What a zinc- or iron-chelating domain asks of a small helical binder

Our target, a putative zinc- or iron-chelating domain protein from Desulfobacteraceae: MTSQTTCIPWHNEKEWQEITLFFDTVKRVHATALDPVVQHARQISELFESLSRPMDDLCTVTCINCEDICCQKATIWYDFKDLLYLYFAFGRLPAGQIAKHKDPTGHLQCHKLLPTGCLLSRLERPFVCTWYLCPAQKQIFMSGNGVNGKHFMEKLNQIKRLRNEMESKFCRLSAGV
Our starting binder, a minibinder of 65 residues: MRKLTEKEKREQKELLDVGDMSPEMREVLEELVEKGYDIDEIVDELLSMPPEEREAAIKKLRKQI

The predicted pose of the binder on its target:
């Protein structure tokens, strides 16, 4: 294997500009027919917002002193459903795809990771950054009879369902573009 | 080799249900949990991989189970 694995979608500026133009075109052509897609994106945004405090509290316990930081290990990118959500919830795509860069030890890590945590607000992160729980986080959320864990899982399921429905509706409308 | 309790199996299945992963990845992981294996390290390893490597690893795991 070479050092250049290029299977991440829209990883360069040209492809990113092309997918941006595609969304702009579909929005212009279909306008009000996309209202259900916009409504789904806004509902997803509200669900992410409601998860922000529980996730921040969890990370205060599990991540502050963690020596095995997930963002240093994971390969993270915006998938198509992430782009749909971001575009229709916020009106535009981010500046580019999530990239990795080398840390001082030579390991690749997410370029949004700062010493103080993730640069992105929880509303702007790829969905995997919210649904993946490390073992320590799972233990805290799933231990005992915690009501917060059950409500957290219910909201993740709602986000997942809305993402799938939003994608289906969008693709049906954009099939001619 | 540690086997999951029935409670732990249910908890891991719930977490798999909410994840947004490929059907193939989900199927392999669900089978491992049903057989009582703790999948935490496997999930971490798969999520560390770029897409093509991840798909190859999933196919390899499927052959082993």
């Amino acid at each position: 294997m070479t050092s250049q694995t290029t299977c991440i979608p829209w990883h360069n500026e040209k492809e990113w500009q092309e997918i941006t133009l595609f969304f702009d075109t579909v929005k212009r052509v279909h306008a009000t027919a996309l209202d259900p897609v916009v409504q789904h994106a806004r509902q997803i945004s509200e669900l992410f917002e409601s998860l922000s405090r529980p996730m921040d509290d969890l990370c205060t316990v599990t991540c502050i002193n963690c020596e095995d930081i997930c963002c240093q290990k994971a390969t993270i990118w915006y998938d198509f459903k992430d782009l749909l959500y971001l575009y229709f919830a916020f009106g535009r795509l981010p500046a580019g795809q999530i990239a990795k860069h080398k840390d001082p030890t030579g390991h690749l890590q997410c370029h949004k990771l700062l010493p103080t945590g993730c640069l992105l607000s929880r509303l702007e992160r790829p969905f995997v950054c919210t649904w993946y729980l490390c073992p320590a986080q799972k233990q805290i959320f799933m231990s005992g009879n915690g009501v917060n864990g059950k409500h957290f899982m219910e909201k993740l399921n709602q986000i997942k369902r809305l993402r799938n429905e939003m994608e289906s509706k969008f693709c049906r409308l954009s099939a001619g573009v | 080799m540690r086997k999951l309790t029935e409670k732990e199996k249910r908890e891991q299945k719930e977490l798999l249900d909410v994840g947004d992963m490929s059907p193939e990845m989900r199927e392999v992981l669900e089978e491992l949990v049903e057989k009582g294996y703790d999948i935490d390290e496997i999930v971490d390893e798969l999520l560390s991989m770029p897409p093509e490597e991840r798909e190859a690893a999933i196919k390899k795991l499927r052959k082993q189970i």

The binder sits on a patch built mostly from target helices, with a few loop residues at the edge. The patch mixes greasy and aromatic side chains, such as Phe127, Trp131, Tyr132, Met142, Met153 and Leu156, with a good deal of positive charge from Lys73, Lys81, Lys138, Lys160 and Arg163. Every structure here is a model, and every shift in binding is a computed estimate, not a laboratory result.

In the starting model, the binder's first helix lays Leu15 and Val18 against the target's methionines and Leu156. In the loop after it, Asp20 forms salt bridges with Lys81 and Arg163 and touches Phe127 and Trp131. The third helix brings Asp40 to Lys138 and Leu47 to Tyr132, and the fourth sets Pro51 and Arg54 by Trp77. Each mutant is compared with the incumbent, the best design so far. As each one comes up, try to guess how it fares.

We begin on the first helix with Glu14Arg. Glu14 makes only light contact with the target's Met142 and Met153. With arginine there, the modelled interaction gets far weaker, and the incumbent stays. The model no longer settles on a reliable pose, so there are no new contacts to read. A likely reason is charge: the change swaps a negative side chain for a positive one on a face already rich in lysine and arginine.

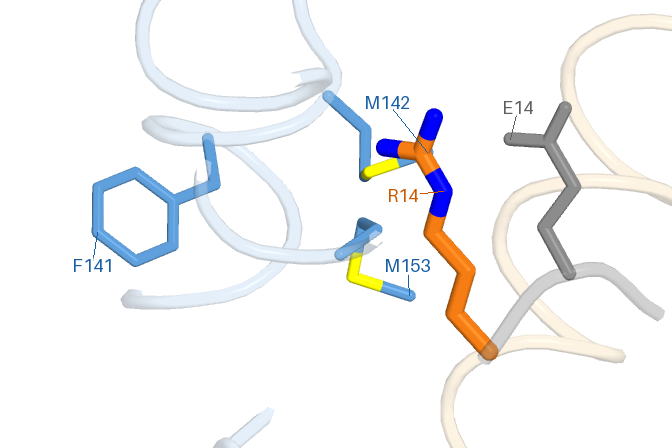
Close-up of Glu14Arg laid onto the earlier design's pose, with the old side chain gray, the new one orange, and the target's Phe141, Met142 and Met153 blue. Each close-up shows one of several predicted models, with close polar atoms joined by dashes; the discussion ignores those that don't recur across predictions.

The next mutant is Tyr37Ile, in a binder loop. Tyr37 has no steady contact with the target. The modelled interaction gets stronger, and this mutant becomes the incumbent. Ile37 doesn't touch the target either. Elsewhere, the binder's Asp44 now rests against Tyr132 and Leu47 reaches Trp131, but these contacts don't show how a change at position 37 brings the gain. An effect within the binder itself is possible.

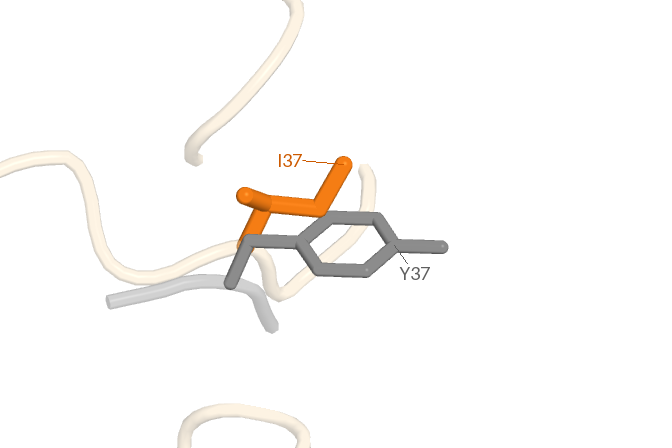
Close-up of Tyr37Ile, where no target residue is close enough to be drawn.

Now three changes together: Leu15Tyr + Val18Tyr + Pro51Leu. In the incumbent, Leu15 sits on Lys138 and Met153, Val18 on Met153 and Leu156, and Pro51 on Ile8 and Trp77. The modelled interaction gets weaker, so the incumbent holds its place. Tyr15 now meets Trp131 and Lys138, Tyr18 spreads over Trp131, Leu133, Met153 and Leu156, and Leu51 keeps only Trp77. The whole pose shifts, and the binder's Glu11 loses Met142. The bulk of two added tyrosines may push the helix out of place, though the mutant can't tell us which change matters most.

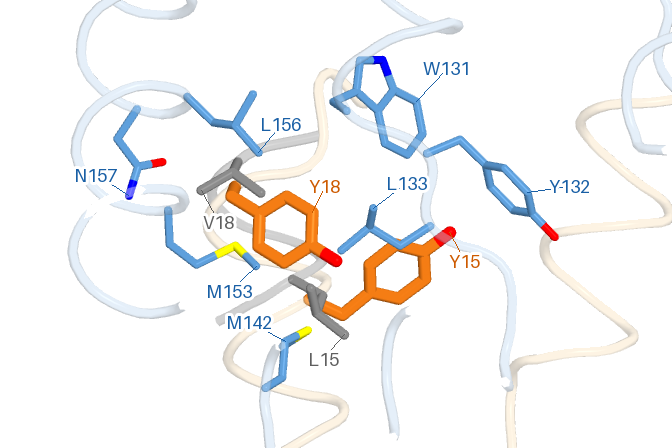
Close-up of Val18Tyr and Leu15Tyr, with the target's Trp131, Tyr132, Leu133, Met142, Met153, Leu156 and Asn157.

On the third helix we try Leu47Met. Leu47 touches Trp131 and Tyr132, and its backbone hydrogen-bonds with the backbone of Thr75. Here the modelled interaction gets stronger, and Met47 joins the incumbent. The methionine keeps all of those contacts, while Asp44 loses its packing against Tyr132. Methionine is about as greasy as leucine but more flexible, which may let it settle better against the two aromatic rings.

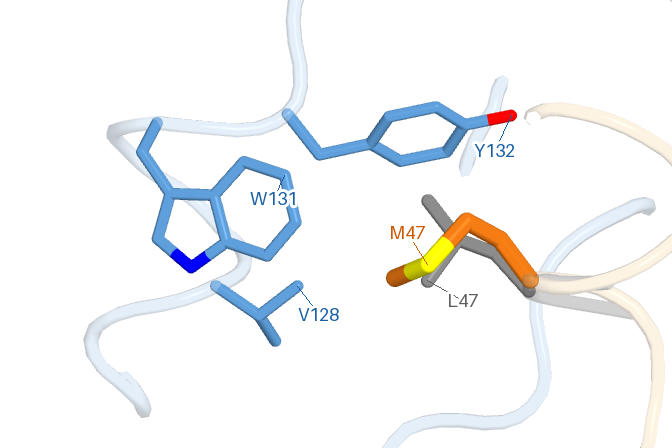
Close-up of Leu47Met, with the target's Val128, Trp131 and Tyr132.

One residue along is Ser48Asp. Ser48 uses its backbone to hydrogen-bond to Thr75. The modelled interaction gets far weaker, and the change is dropped. Yet Asp48 keeps that backbone bond and gains contact with Lys73, a partner of opposite charge, while the binder's Asp40 picks up Pro135. On paper this looks favorable, so the contacts don't explain the loss.

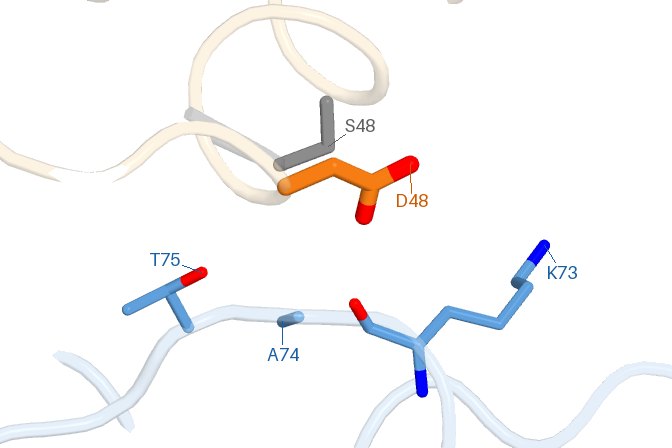
Close-up of Ser48Asp, with the target's Lys73, Ala74 and Thr75.

The next mutant carries Leu16Gln + Val43Gln + Pro50Val. Leu16 just reaches Lys160, Val43 makes slight contact with Tyr132, and Pro50 rests on Thr6. The modelled interaction gets far weaker, and the incumbent is unchanged. No dependable pose comes out, so no new contacts can be read. Two of the changes replace greasy side chains with polar ones, which may cost the binder nonpolar packing, but the three can't be separated.

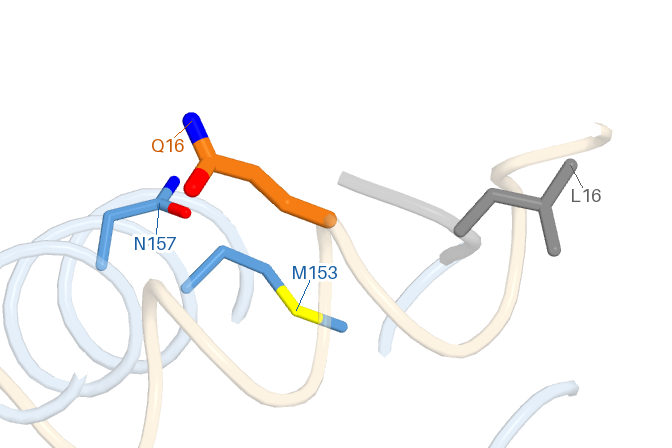
Close-up of Leu16Gln laid onto the earlier design's pose, with the target's Met153 and Asn157.

Back near the start of the first helix comes Glu11Asn. Glu11 lies against Met142. The modelled interaction holds about level, and the incumbent stays as it is. Asn11 still lies against Met142. The negative charge seems to matter little here, plausibly because its neighbor is an uncharged methionine.

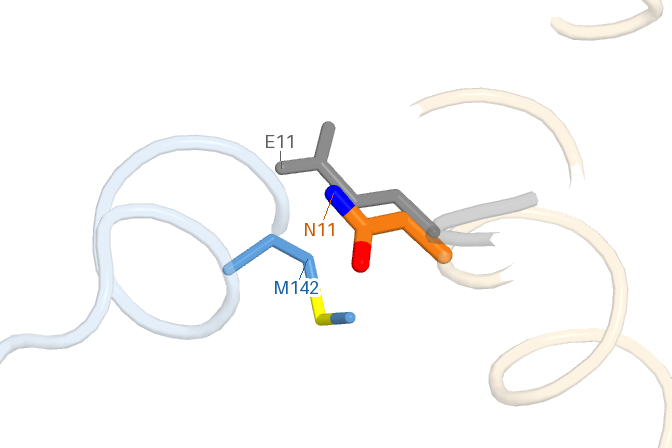
Close-up of Glu11Asn, with the target's Met142.

Now the loop, with Asp20Ile. Asp20 has the salt bridges to Lys81 and Arg163 and touches Phe127 and Trp131, though it also sits close to Asp79, which has the same charge. The modelled interaction gets far weaker, and the aspartate remains. The model finds no pose it can trust. Isoleucine could suit the aromatic neighbors, but it can't answer the two positive charges, and that is the likely cost.

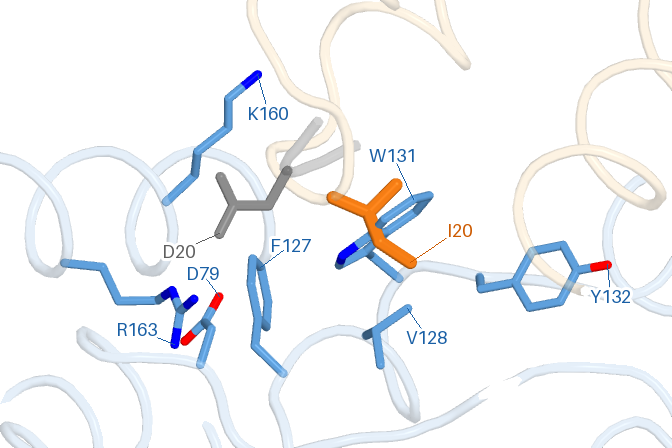
Close-up of Asp20Ile laid onto the earlier design's pose, with the target's Asp79, Phe127, Val128, Trp131, Tyr132, Lys160 and Arg163.

Another triple: Ser48Pro + Met49Ser + Arg54Leu. Ser48 has its backbone bond to Thr75, Met49 grazes Thr75 and Trp77, and Arg54 lies on Trp77. The modelled interaction gets far weaker, and the incumbent survives. Again the pose is too uncertain to read. Proline often disturbs a helix, so Ser48Pro may contribute, but nothing here isolates it.

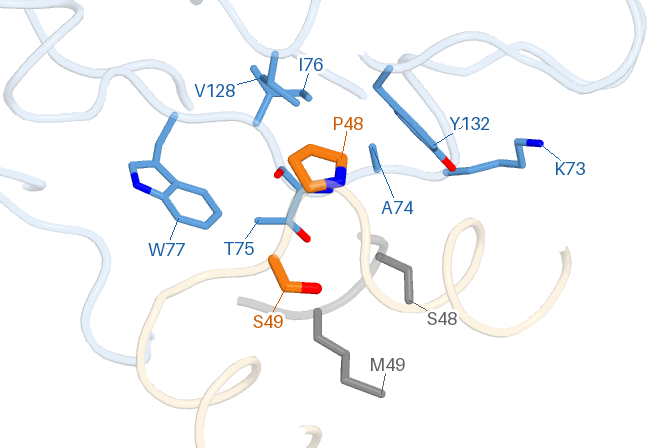
Close-up of Ser48Pro and Met49Ser laid onto the earlier design's pose, with the target's Lys73, Ala74, Thr75, Ile76, Trp77, Val128 and Tyr132.

Next is Asp17Tyr + Asp44Lys + Pro51Ile. The backbone of Asp17 hydrogen-bonds to Lys160, Asp44 hydrogen-bonds to Tyr132, and Pro51 fits against Cys7, Ile8 and Trp77. The modelled interaction gets far weaker, and none of the three changes is kept. There is no trustworthy pose. Together they remove two negative charges and add a positive one facing a lysine-rich target, which may hurt, though the share of each change is unknown.

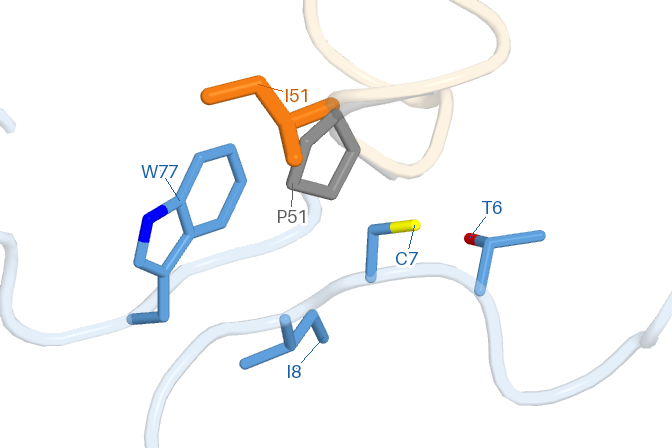
Close-up of Pro51Ile laid onto the earlier design's pose, with the target's Thr6, Cys7, Ile8 and Trp77.

In the loop again, we test Met21Leu. Met21 rests on Trp131. The modelled interaction barely moves, and the incumbent keeps its methionine. Leu21 also rests on Trp131, and the binder's Asp20 gains contact with Lys160. One greasy side chain probably does the work of another here.

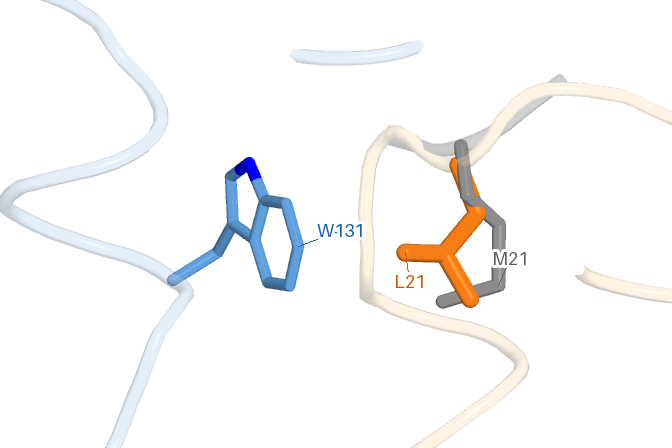
Close-up of Met21Leu, with the target's Trp131.

Position 51 returns, this time alone, as Pro51Arg. Pro51 still sits against Cys7, Ile8 and Trp77. The modelled interaction gets far weaker, and the proline stays. The model can't place this mutant with confidence. A long, charged side chain is probably a poor stand-in for a compact, nonpolar one.

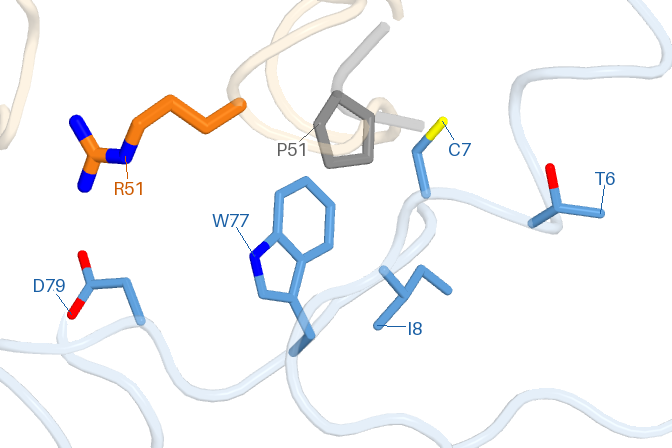
Close-up of Pro51Arg, with the target's Thr6, Cys7, Ile8, Trp77 and Asp79.

Position 17 also gets a test of its own, Asp17Val. Asp17 meets Lys160 through its backbone. The modelled interaction gets weaker, and the aspartate is retained. Val17 keeps the same backbone bond, but the pose shifts. Losing a negative charge near Lys160 may play a part, although the contacts alone don't settle it.

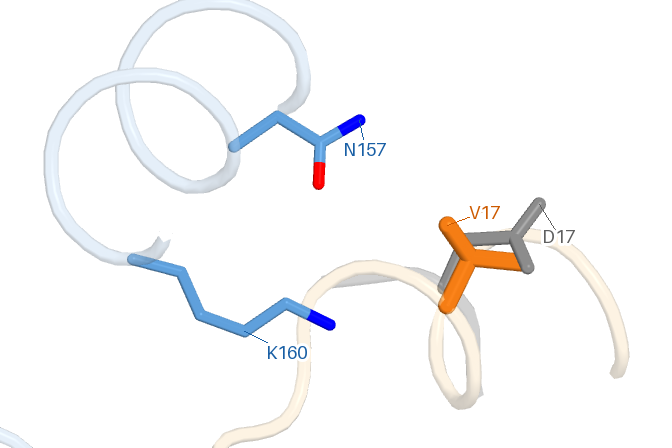
Close-up of Asp17Val, with the target's Asn157 and Lys160.

Three changes arrive together in Leu15Phe + Asp20Glu + Val43Met. Leu15 lies on Lys138, Met142 and Met153, Asp20 has its salt bridges and aromatic neighbors, and Val43 only skims Tyr132. The modelled interaction gets stronger, and the incumbent takes on all three. Phe15 keeps its old contacts and adds Leu133. Glu20 keeps both salt bridges and adds Lys160, Met43 settles more fully on Tyr132, and Asp40 gains Pro135. Longer or larger side chains of the same general character probably cover more of the target, but the credit can't be divided.

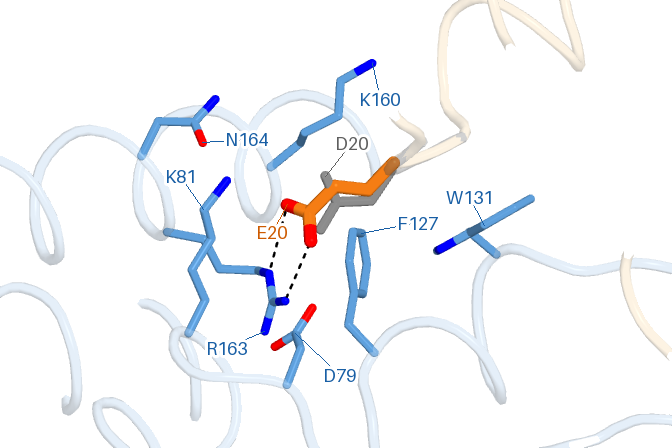
Close-up of Asp20Glu, with the target's Asp79, Lys81, Phe127, Trp131, Lys160, Arg163 and Asn164.

Met21Gln follows. Met21 still rests on Trp131. The modelled interaction stays about where it was, and so does the incumbent. Gln21 only grazes Trp131, and Glu20 loses its own contact with that ring. This edge of the interface probably contributes little.

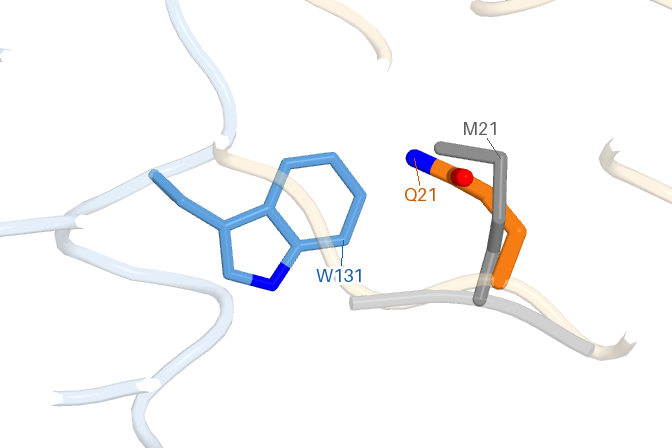
Close-up of Met21Gln, with the target's Trp131.

Then comes Glu20Ser. Glu20 bridges to Lys81 and Arg163 and touches Phe127, Trp131 and Lys160, with Asp79 still close by. The modelled interaction gets weaker, and the glutamate stays. Ser20 keeps Phe127 and Trp131 but loses both salt bridges and Lys160. The missing negative charge is the likely reason.

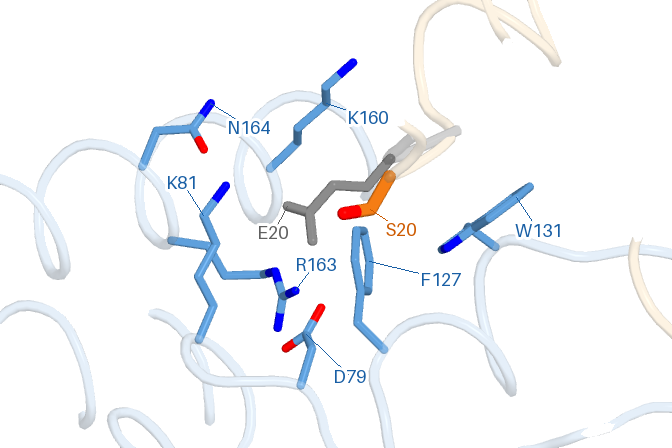
Close-up of Glu20Ser, with the target's Asp79, Lys81, Phe127, Trp131, Lys160, Arg163 and Asn164.

That leaves the incumbent as our overall best. It carries Tyr37Ile, Leu47Met, Leu15Phe, Asp20Glu and Val43Met, and its modelled interaction is far stronger than that of the starting design.

The final design: MRKLTEKEKREQKEFLDVGEMSPEMREVLEELVEKGIDIDEIMDELMSMPPEEREAAIKKLRKQI

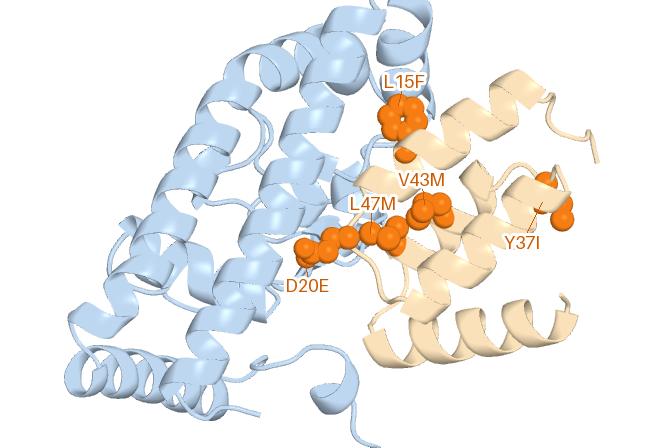
The whole final complex, with the target pale blue, the binder pale orange, and the side chains that differ from the start shown as orange spheres.

So what does this target want from a binder? The predictions favor a negative side chain at position 20, facing Lys81 and Arg163. Isoleucine and serine both fare worse there, and glutamate does well, though it arrived with two other changes. They also favor keeping acids at 14 and 17, and avoiding arginine at 14 in particular.

For the greasy patch, they favor a nonpolar side chain at 15, with phenylalanine promising against Leu133, Met142 and Met153, and the original valine at 18. Tyrosine at those two positions appears only in a weaker triple, so the doubt remains. Methionine suits 47, beside Trp131 and Tyr132, and perhaps 43 as well.

By Cys7, Ile8 and Trp77, keep proline at 51: arginine alone is predicted to be far worse, and leucine and isoleucine fail only in company. Keep serine at 48, even though the contacts don't say why. Positions 11 and 21 tolerate the changes tried, so they are reasonable places to adjust other properties. And position 37 reminds us that a residue with no contact at all can still shift the prediction.